Mutating a nanobody against a bacterial peroxiredoxin

The target is a bacterial thioredoxin-dependent peroxiredoxin.

Target sequence: MLKPGDPAPDFELPNADFEVTRLADFTGEKNLVLYFYPKDDTPGCTIEALEFSDLLDEFEKLDTDIVGVSRDNCLSHGNFRDKHGLTIRLVSDIDGTLCEDYFVWREKEAHGEKRMGILRSTFIIDKAGKIAHAIYDVKPK

Starting nanobody, numbered sequentially like the target: QVQLVESGGGLVQPGRSLRLSCAASGYSGIILLMAWYRQAPGKQRELVASILLEEFQQYADSVKGRFTISRDNGKNTVYLQMNSLKPEDTAVYYCNVNNRTYWGQGTQVTVSS

Predicted complex (target, then binder):
């Protein structure tokens, strides 16, 4: 599991506008909130994305950008963003490599069944590219 | 419905300390920002301290170095440790979550010799 002081695992992933977003886009310039959520356009994930979007000004005061990660494709991210008016960036981890590098691809149990999924988690990466804070198993509601 | 319950206020002499707590319940969603505000008689409510994502803390200049904000995510509880209290800290203290417009009754802090 990632802890404060660890180097943040690198990424280069497409976003909802079909452009590449990289960790290097932030290193040396801004802090980054990188948060992982299970799936576009589900109730808990929608509430979380809206809460981050509603507080974007507070993050900007702290020289901090926000990027959301799920395994949904770029088209799904675009529809999710546009449907809800989200103001944060979303990137597609189609093959799940970023989720695995952050230790958020976990066995989960729902309705008596076990399956792999994204453990809702939030990370703060400082301007030096190191993990400043890691919050695993964030529970909405 | 969201409920905010502040506690820990009281009457203390200058230079003493108090620890405030606020429990948030009934909030639908994720609490990203918790904050303490205060309001003295005849004045506007002002931000005292805030904590964003358990990591980023901000303080009003008048309390910087004397007050410390913290939170307990397991209980959605925010705390304000108030050291070296001054008469000008006298106010009703309120907590707030995610910059929403609902408030509790607050807790009175009175600093007087």

Every structure and binding outcome described here was computed, not measured.

Design 1 made the mutations I30Y/F56L/N99R in the starting nanobody, the initial incumbent. Ile30 had rested against target Glu48, Val138 and Pro140, Phe56 against Leu62 and Ile124, and Asn99 had hydrogen-bonded to Glu58. The binder was predicted to underperform the incumbent by a wide margin. No reliable placement emerged, so the cause could not be traced.

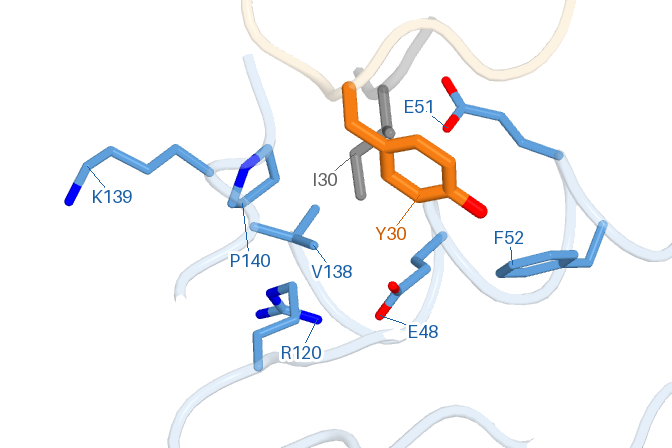
I30Y overlaid on the earlier pose near target Glu48, Val138 and Pro140, with the old side chain gray, the new one orange and target residues blue. Dashes in these pictures mark polar contacts in a single prediction; only those that persist from model to model count as bonds in the text.

Design 2 introduced L33M/Q57T. Leu33, in CDR1, had lain against target helix residues Leu55 and Glu58, while Gln57 had no lasting contact. Relative to the incumbent, the modelled binder probably bound better, and it took over. Met33 kept the same partners, Thr57 stayed unengaged, and binder Glu54 gained contact with target Ile135. Flexible methionine may have fitted the helix more comfortably, though neither mutation was tested alone.

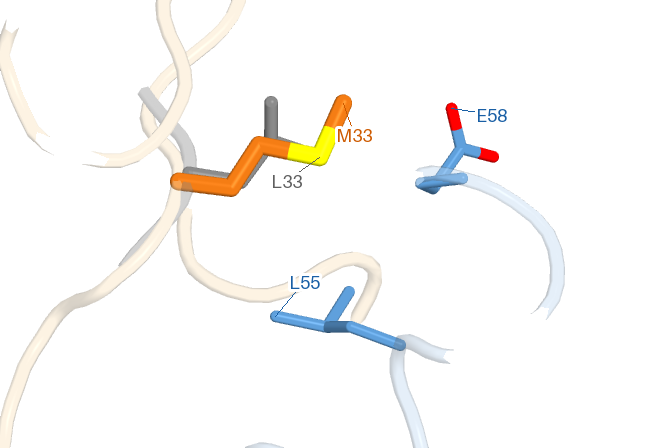
L33M beside target Leu55 and Glu58.

Design 3 examined G29L/R100W. Gly29 had formed a backbone hydrogen bond with target Lys141, and Arg100, in CDR3, a salt bridge with Asp54. Predicted binding was greatly diminished. Leu29 kept the backbone bond, but uncharged Trp100 only grazed target Glu51. The binder shifted, and its Tyr27 and Ile30 lost their hydrogen bonds to Glu51, suggesting that the added bulk had unseated CDR1.

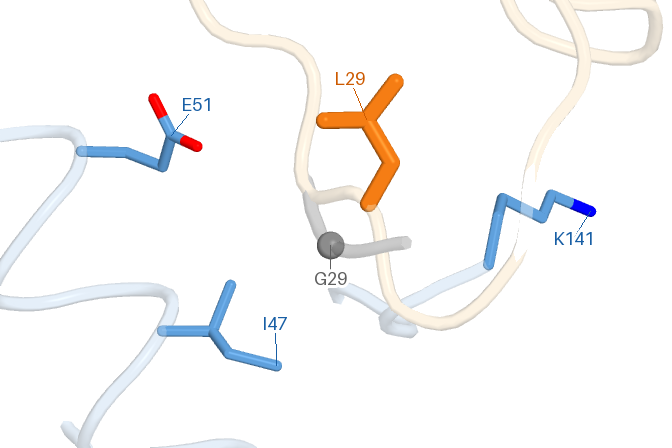
G29L with target Ile47, Glu51 and Lys141.

Design 4 carried E54G/N98Y. Binder Glu54 had hydrogen-bonded to target His133 and touched Ile135, while Asn98 had leaned on Leu55. Introducing the pair sharply lowered the computed affinity and left the binding position uncertain. Glycine removed a hydrogen-bonding side chain, and tyrosine may have crowded the target helix.

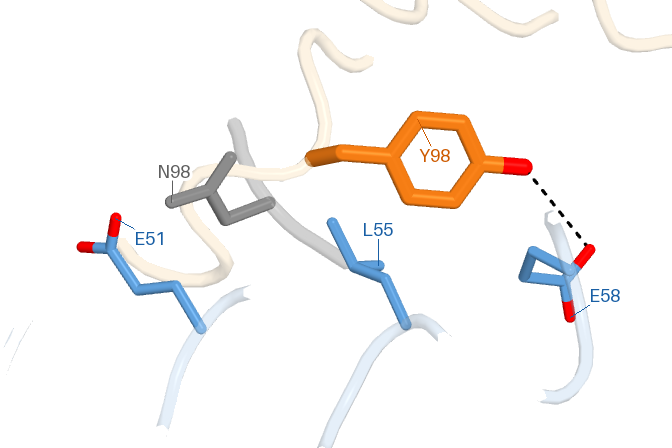
N98Y near target Glu51, Leu55 and Glu58.

Design 5 combined F56L/Q58S/N98Y. In CDR2, Phe56 and Gln58 had both contacted target Leu62, with Phe56 also reaching Ile124, while Asn98 had met Leu55. Predicted binding was much weaker, with no dependable model of the complex. N98Y had now appeared in two setbacks, which made it a suspect without isolating it.

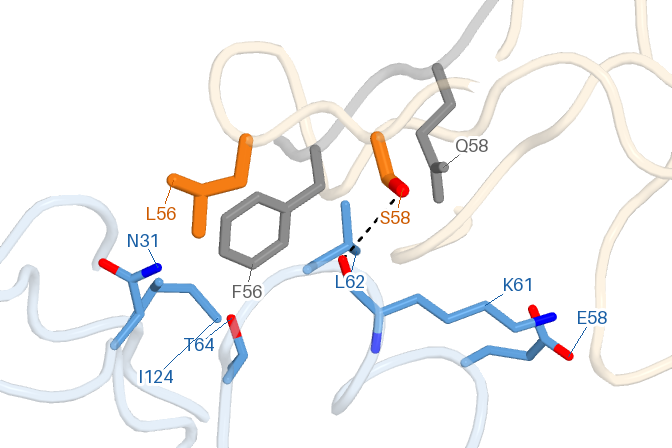
F56L/Q58S around target Leu62, Thr64 and Ile124.

Design 6 tried Y27H/L52V. Tyr27 had hydrogen-bonded to target Glu51, and Leu52 had sat against Glu58 and Phe59. Given these mutations, the binder was expected to bind far worse. It found no convincing position on the target, perhaps because the shorter side chains could not reach their partners.

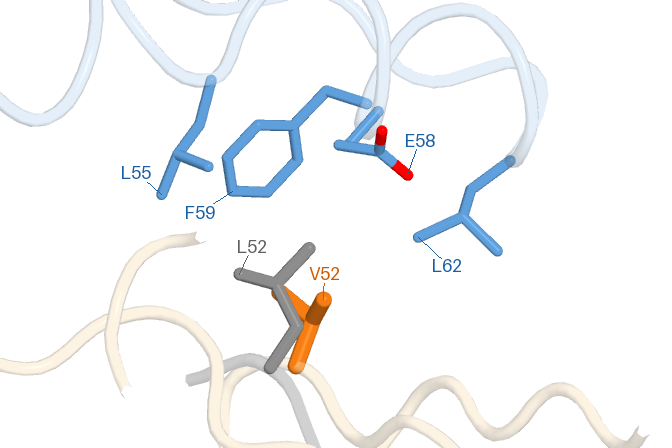
L52V beside target Glu58, Phe59 and Leu62.

Design 7 assessed L32E/R100E. Leu32 had nestled among target Glu51, Phe52 and Leu55, and Arg100 had paired with Asp54. The binder fell far behind the incumbent in the predictions, and its placement was unresolved. Both mutations put negative charge beside an acidic helix, so repulsion was a plausible cause, along with the loss of a hydrophobic side chain.

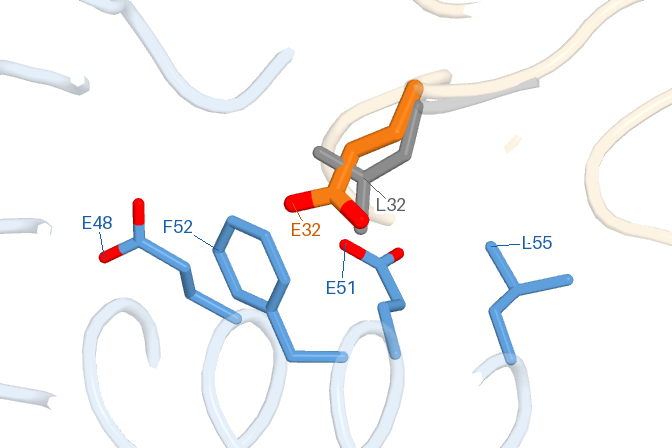
L32E overlaid on the earlier pose near target Glu51, Phe52 and Leu55.

Design 8 made the conservative mutations G29A/L32I. Gly29 had supplied the backbone bond to target Lys141, and Leu32 had touched Glu51, Phe52 and Leu55. Relative to the incumbent, the modelled binder probably bound far worse. Ala29 lost that bond, Ile32 now met target Phe52, Phe59 and Thr122, and binder Ile30 let go of Glu48, Glu51 and Pro140. An added methyl group and a relocated branch had apparently been enough to reposition the loop.

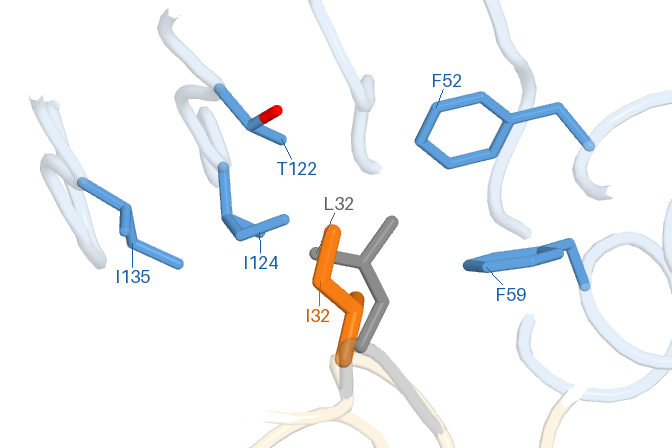
L32I near target Phe52, Phe59 and Thr122, with the old binder overlaid on the new pose.

Design 9 examined I30A/L52R. Ile30 had covered target Glu48, Val138 and Pro140, and Leu52 had contacted Glu58 and Phe59. Computed binding was severely diminished, and no trustworthy arrangement was found. Alanine offered less surface to bury, while arginine's charge may have suited Phe59 poorly despite the acid nearby.

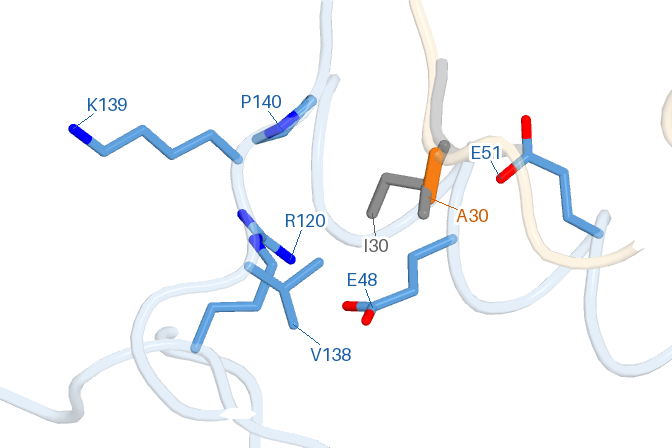
I30A overlaid on the earlier pose near target Glu48, Val138 and Pro140.

Design 10 brought together S28R/L32M/L52F. Ser28 had only brushed target Ile47, Glu51 and Lys141, whereas Leu32 had rested on Glu51, Phe52 and Leu55, and Leu52 on Glu58 and Phe59. These mutations lowered the predicted affinity steeply and left the docking uncertain. Both leucine replacements were hydrophobic, hinting that shape mattered too, although Arg28 could have been responsible.

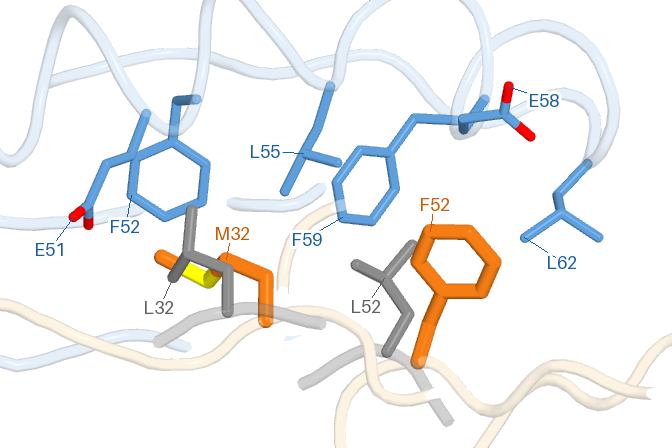
L32M/L52F along target Phe52, Leu55, Glu58 and Phe59.

Design 11 shortened two side chains with M33A/E55D. Met33 had spanned target Leu55 and Glu58, and binder Glu55 had lain across the strand residues Ile124 and His133. Modelled binding was much weaker. Ala33 retained only Leu55, and Asp55 only His133. Aspartate preserved the charge but lost Ile124, suggesting that nonpolar reach was useful there.

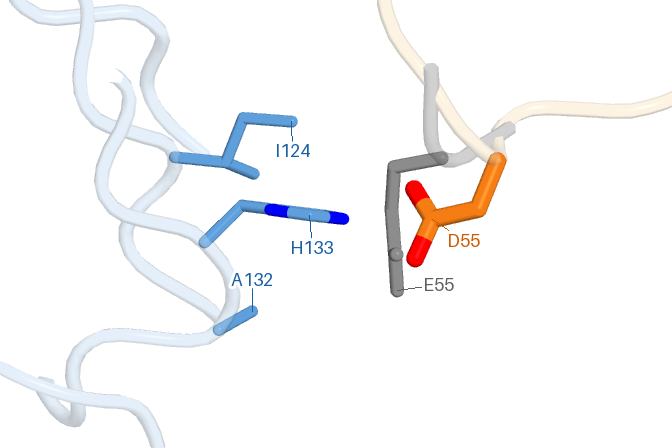
E55D beside target Ile124, Ala132 and His133.

Design 12 introduced I30P/L53N. Ile30 had touched target Glu48, Val138 and Pro140, with a backbone hydrogen bond to Glu51. Leu53 had filled a largely hydrophobic pocket of target Val33, Phe52, Phe59, Thr122 and Ile124. The binder was expected to bind far worse, and it could not be placed reliably. Proline lacks a backbone NH and restricts the loop, while asparagine would probably have been costly to bury in that pocket.

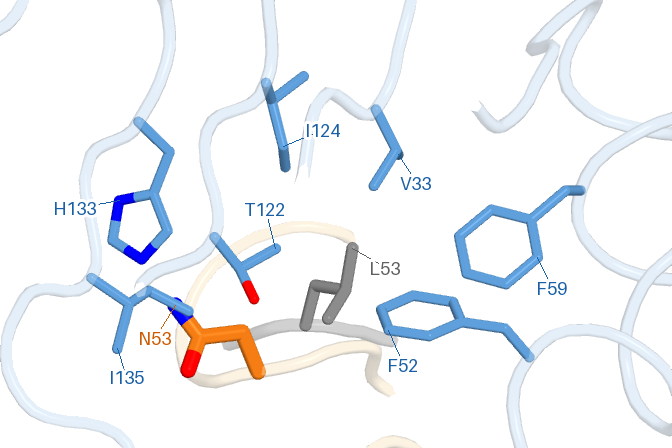
L53N overlaid on the earlier pose among target Val33, Phe52, Phe59 and Ile124.

Design 13 assessed L52V/Q58Y. Leu52 had contacted target Glu58 and Phe59, and Gln58 had touched Leu62. The binder was predicted to trail the incumbent badly, again without a credible binding position. Every replacement of Leu52 had accompanied a large decline, pointing to a preference for leucine, although other mutations had always been present.

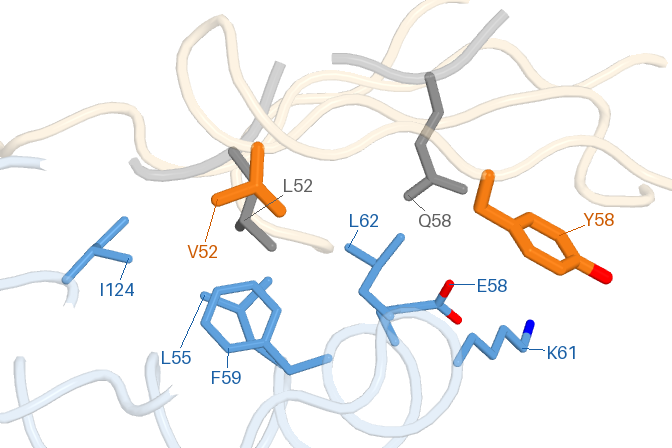
L52V/Q58Y near target Glu58, Phe59 and Leu62.

Design 14 carried L53M/Q58F/R100N. Leu53 had occupied the target's hydrophobic pocket, Gln58 had met Leu62, and Arg100 had paired with Asp54. Relative to the incumbent, the modelled binder probably bound much worse. Met53 no longer touched target Val33 or Phe52, Phe58 only skimmed Leu62, and Asn100 held no stable contact. Binder Gly29 and Glu54 also lost their hydrogen bonds. A less completely filled pocket and the missing salt bridge may both have loosened the interface.

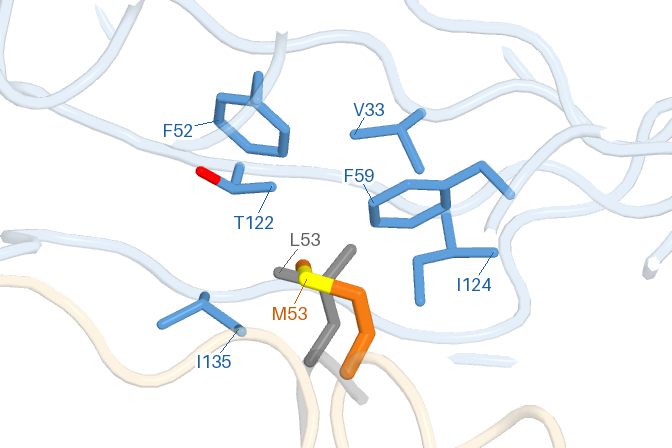
L53M among target Val33, Phe52, Phe59, Thr122 and Ile124.

Design 15 examined S28I/I30F. Ser28 had made only glancing contacts, while Ile30 had rested on target Glu48, Val138 and Pro140. Predicted binding was enhanced, and this design became the incumbent, retaining L33M/Q57T. Phe30 kept those partners and extended to target Ile47, Glu51, Arg120 and Lys139, while binder Phe56 gained Thr64. Ile28 hardly touched the target, so the ring's broader coverage was the likelier explanation, though it was not isolated. Tyrosine had fared differently in design 1, possibly because of its hydroxyl or its companion mutations.

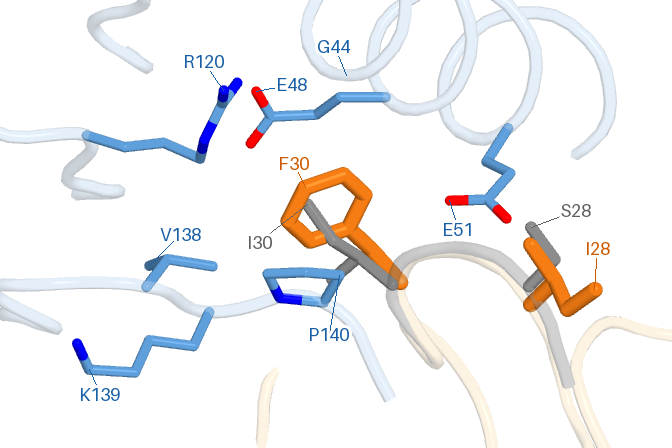
S28I/I30F near target Glu48, Arg120, Val138 and Pro140.

Design 16 applied E55I/F56L/Q58G to that incumbent. Binder Glu55 had touched target Ile124 and His133, Phe56 had touched Asn31, Leu62, Thr64 and Ile124, and Gln58 had touched Leu62. The mutations raised the computed affinity and were kept. Ile55 added target Ala132, Leu56 settled against Phe59, Thr64 and Ile124, and Gly58 made almost no contact, while binder Leu52 reached Leu62. Hydrophobic side chains may have seated CDR2 more snugly on the strands.

Polar contacts changed too. Binder Ile28 gained a backbone bond to target Lys141, and Asn98 replaced Tyr27 and Phe30 in hydrogen-bonding to Glu51, while Arg100 switched from Asp54 to Glu51. F56L had also appeared in designs 1 and 5, a reminder that a mutation cannot be judged solely by its group's result.

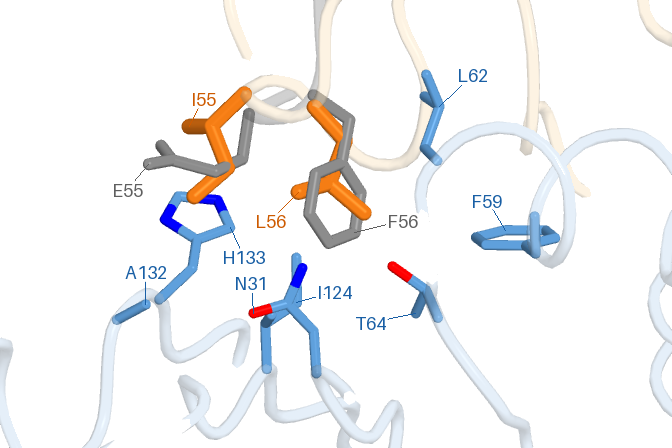
E55I/F56L beside target Phe59, Thr64, Ile124, Ala132 and His133.

Design 16 was the best overall. It carried S28I/I30F/L33M/E55I/F56L/Q57T/Q58G and was predicted to bind far better than the starting nanobody, with a confidently modelled interface.

Final sequence: QVQLVESGGGLVQPGRSLRLSCAASGYIGFILMMAWYRQAPGKQRELVASILLEILTGYADSVKGRFTISRDNGKNTVYLQMNSLKPEDTAVYYCNVNNRTYWGQGTQVTVSS

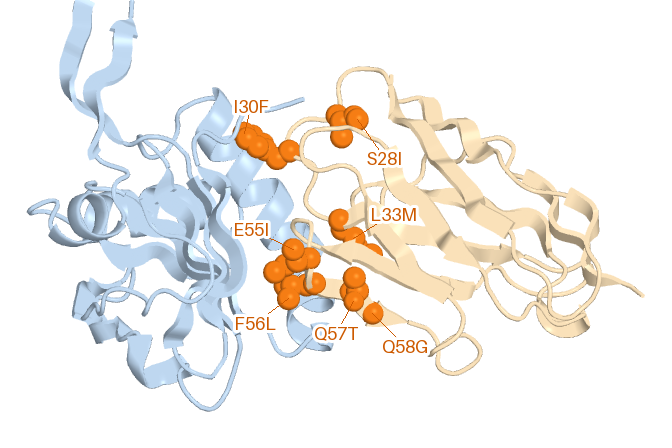
The final complex, with the target pale blue, the binder pale orange and side chains that differ from the start shown as orange spheres.

For this target, the predictions favored well-fitted hydrophobic side chains in CDR1 and CDR2. These were phenylalanine at binder position 30 against target Val138 and Pro140, Leu32 and Met33 along the helix bearing Leu55, Leu52 against Phe59, Leu53 in the pocket beside Phe52, and Ile55 and Leu56 over Ile124. Around this core, they favored glycine at 29 with its backbone bonded to target Lys141, Glu54 bonded to His133, and Asn98, Asn99 and Arg100 facing the acidic Glu51 and Glu58.

The predictions disfavored designs that replaced the leucines at 32, 52 or 53, enlarged Gly29 or Asn98, trimmed position 30 or 33 to alanine, removed Arg100, or added negative charge beside the acidic helix. Because mutations always came in groups, each of these preferences remains an inference.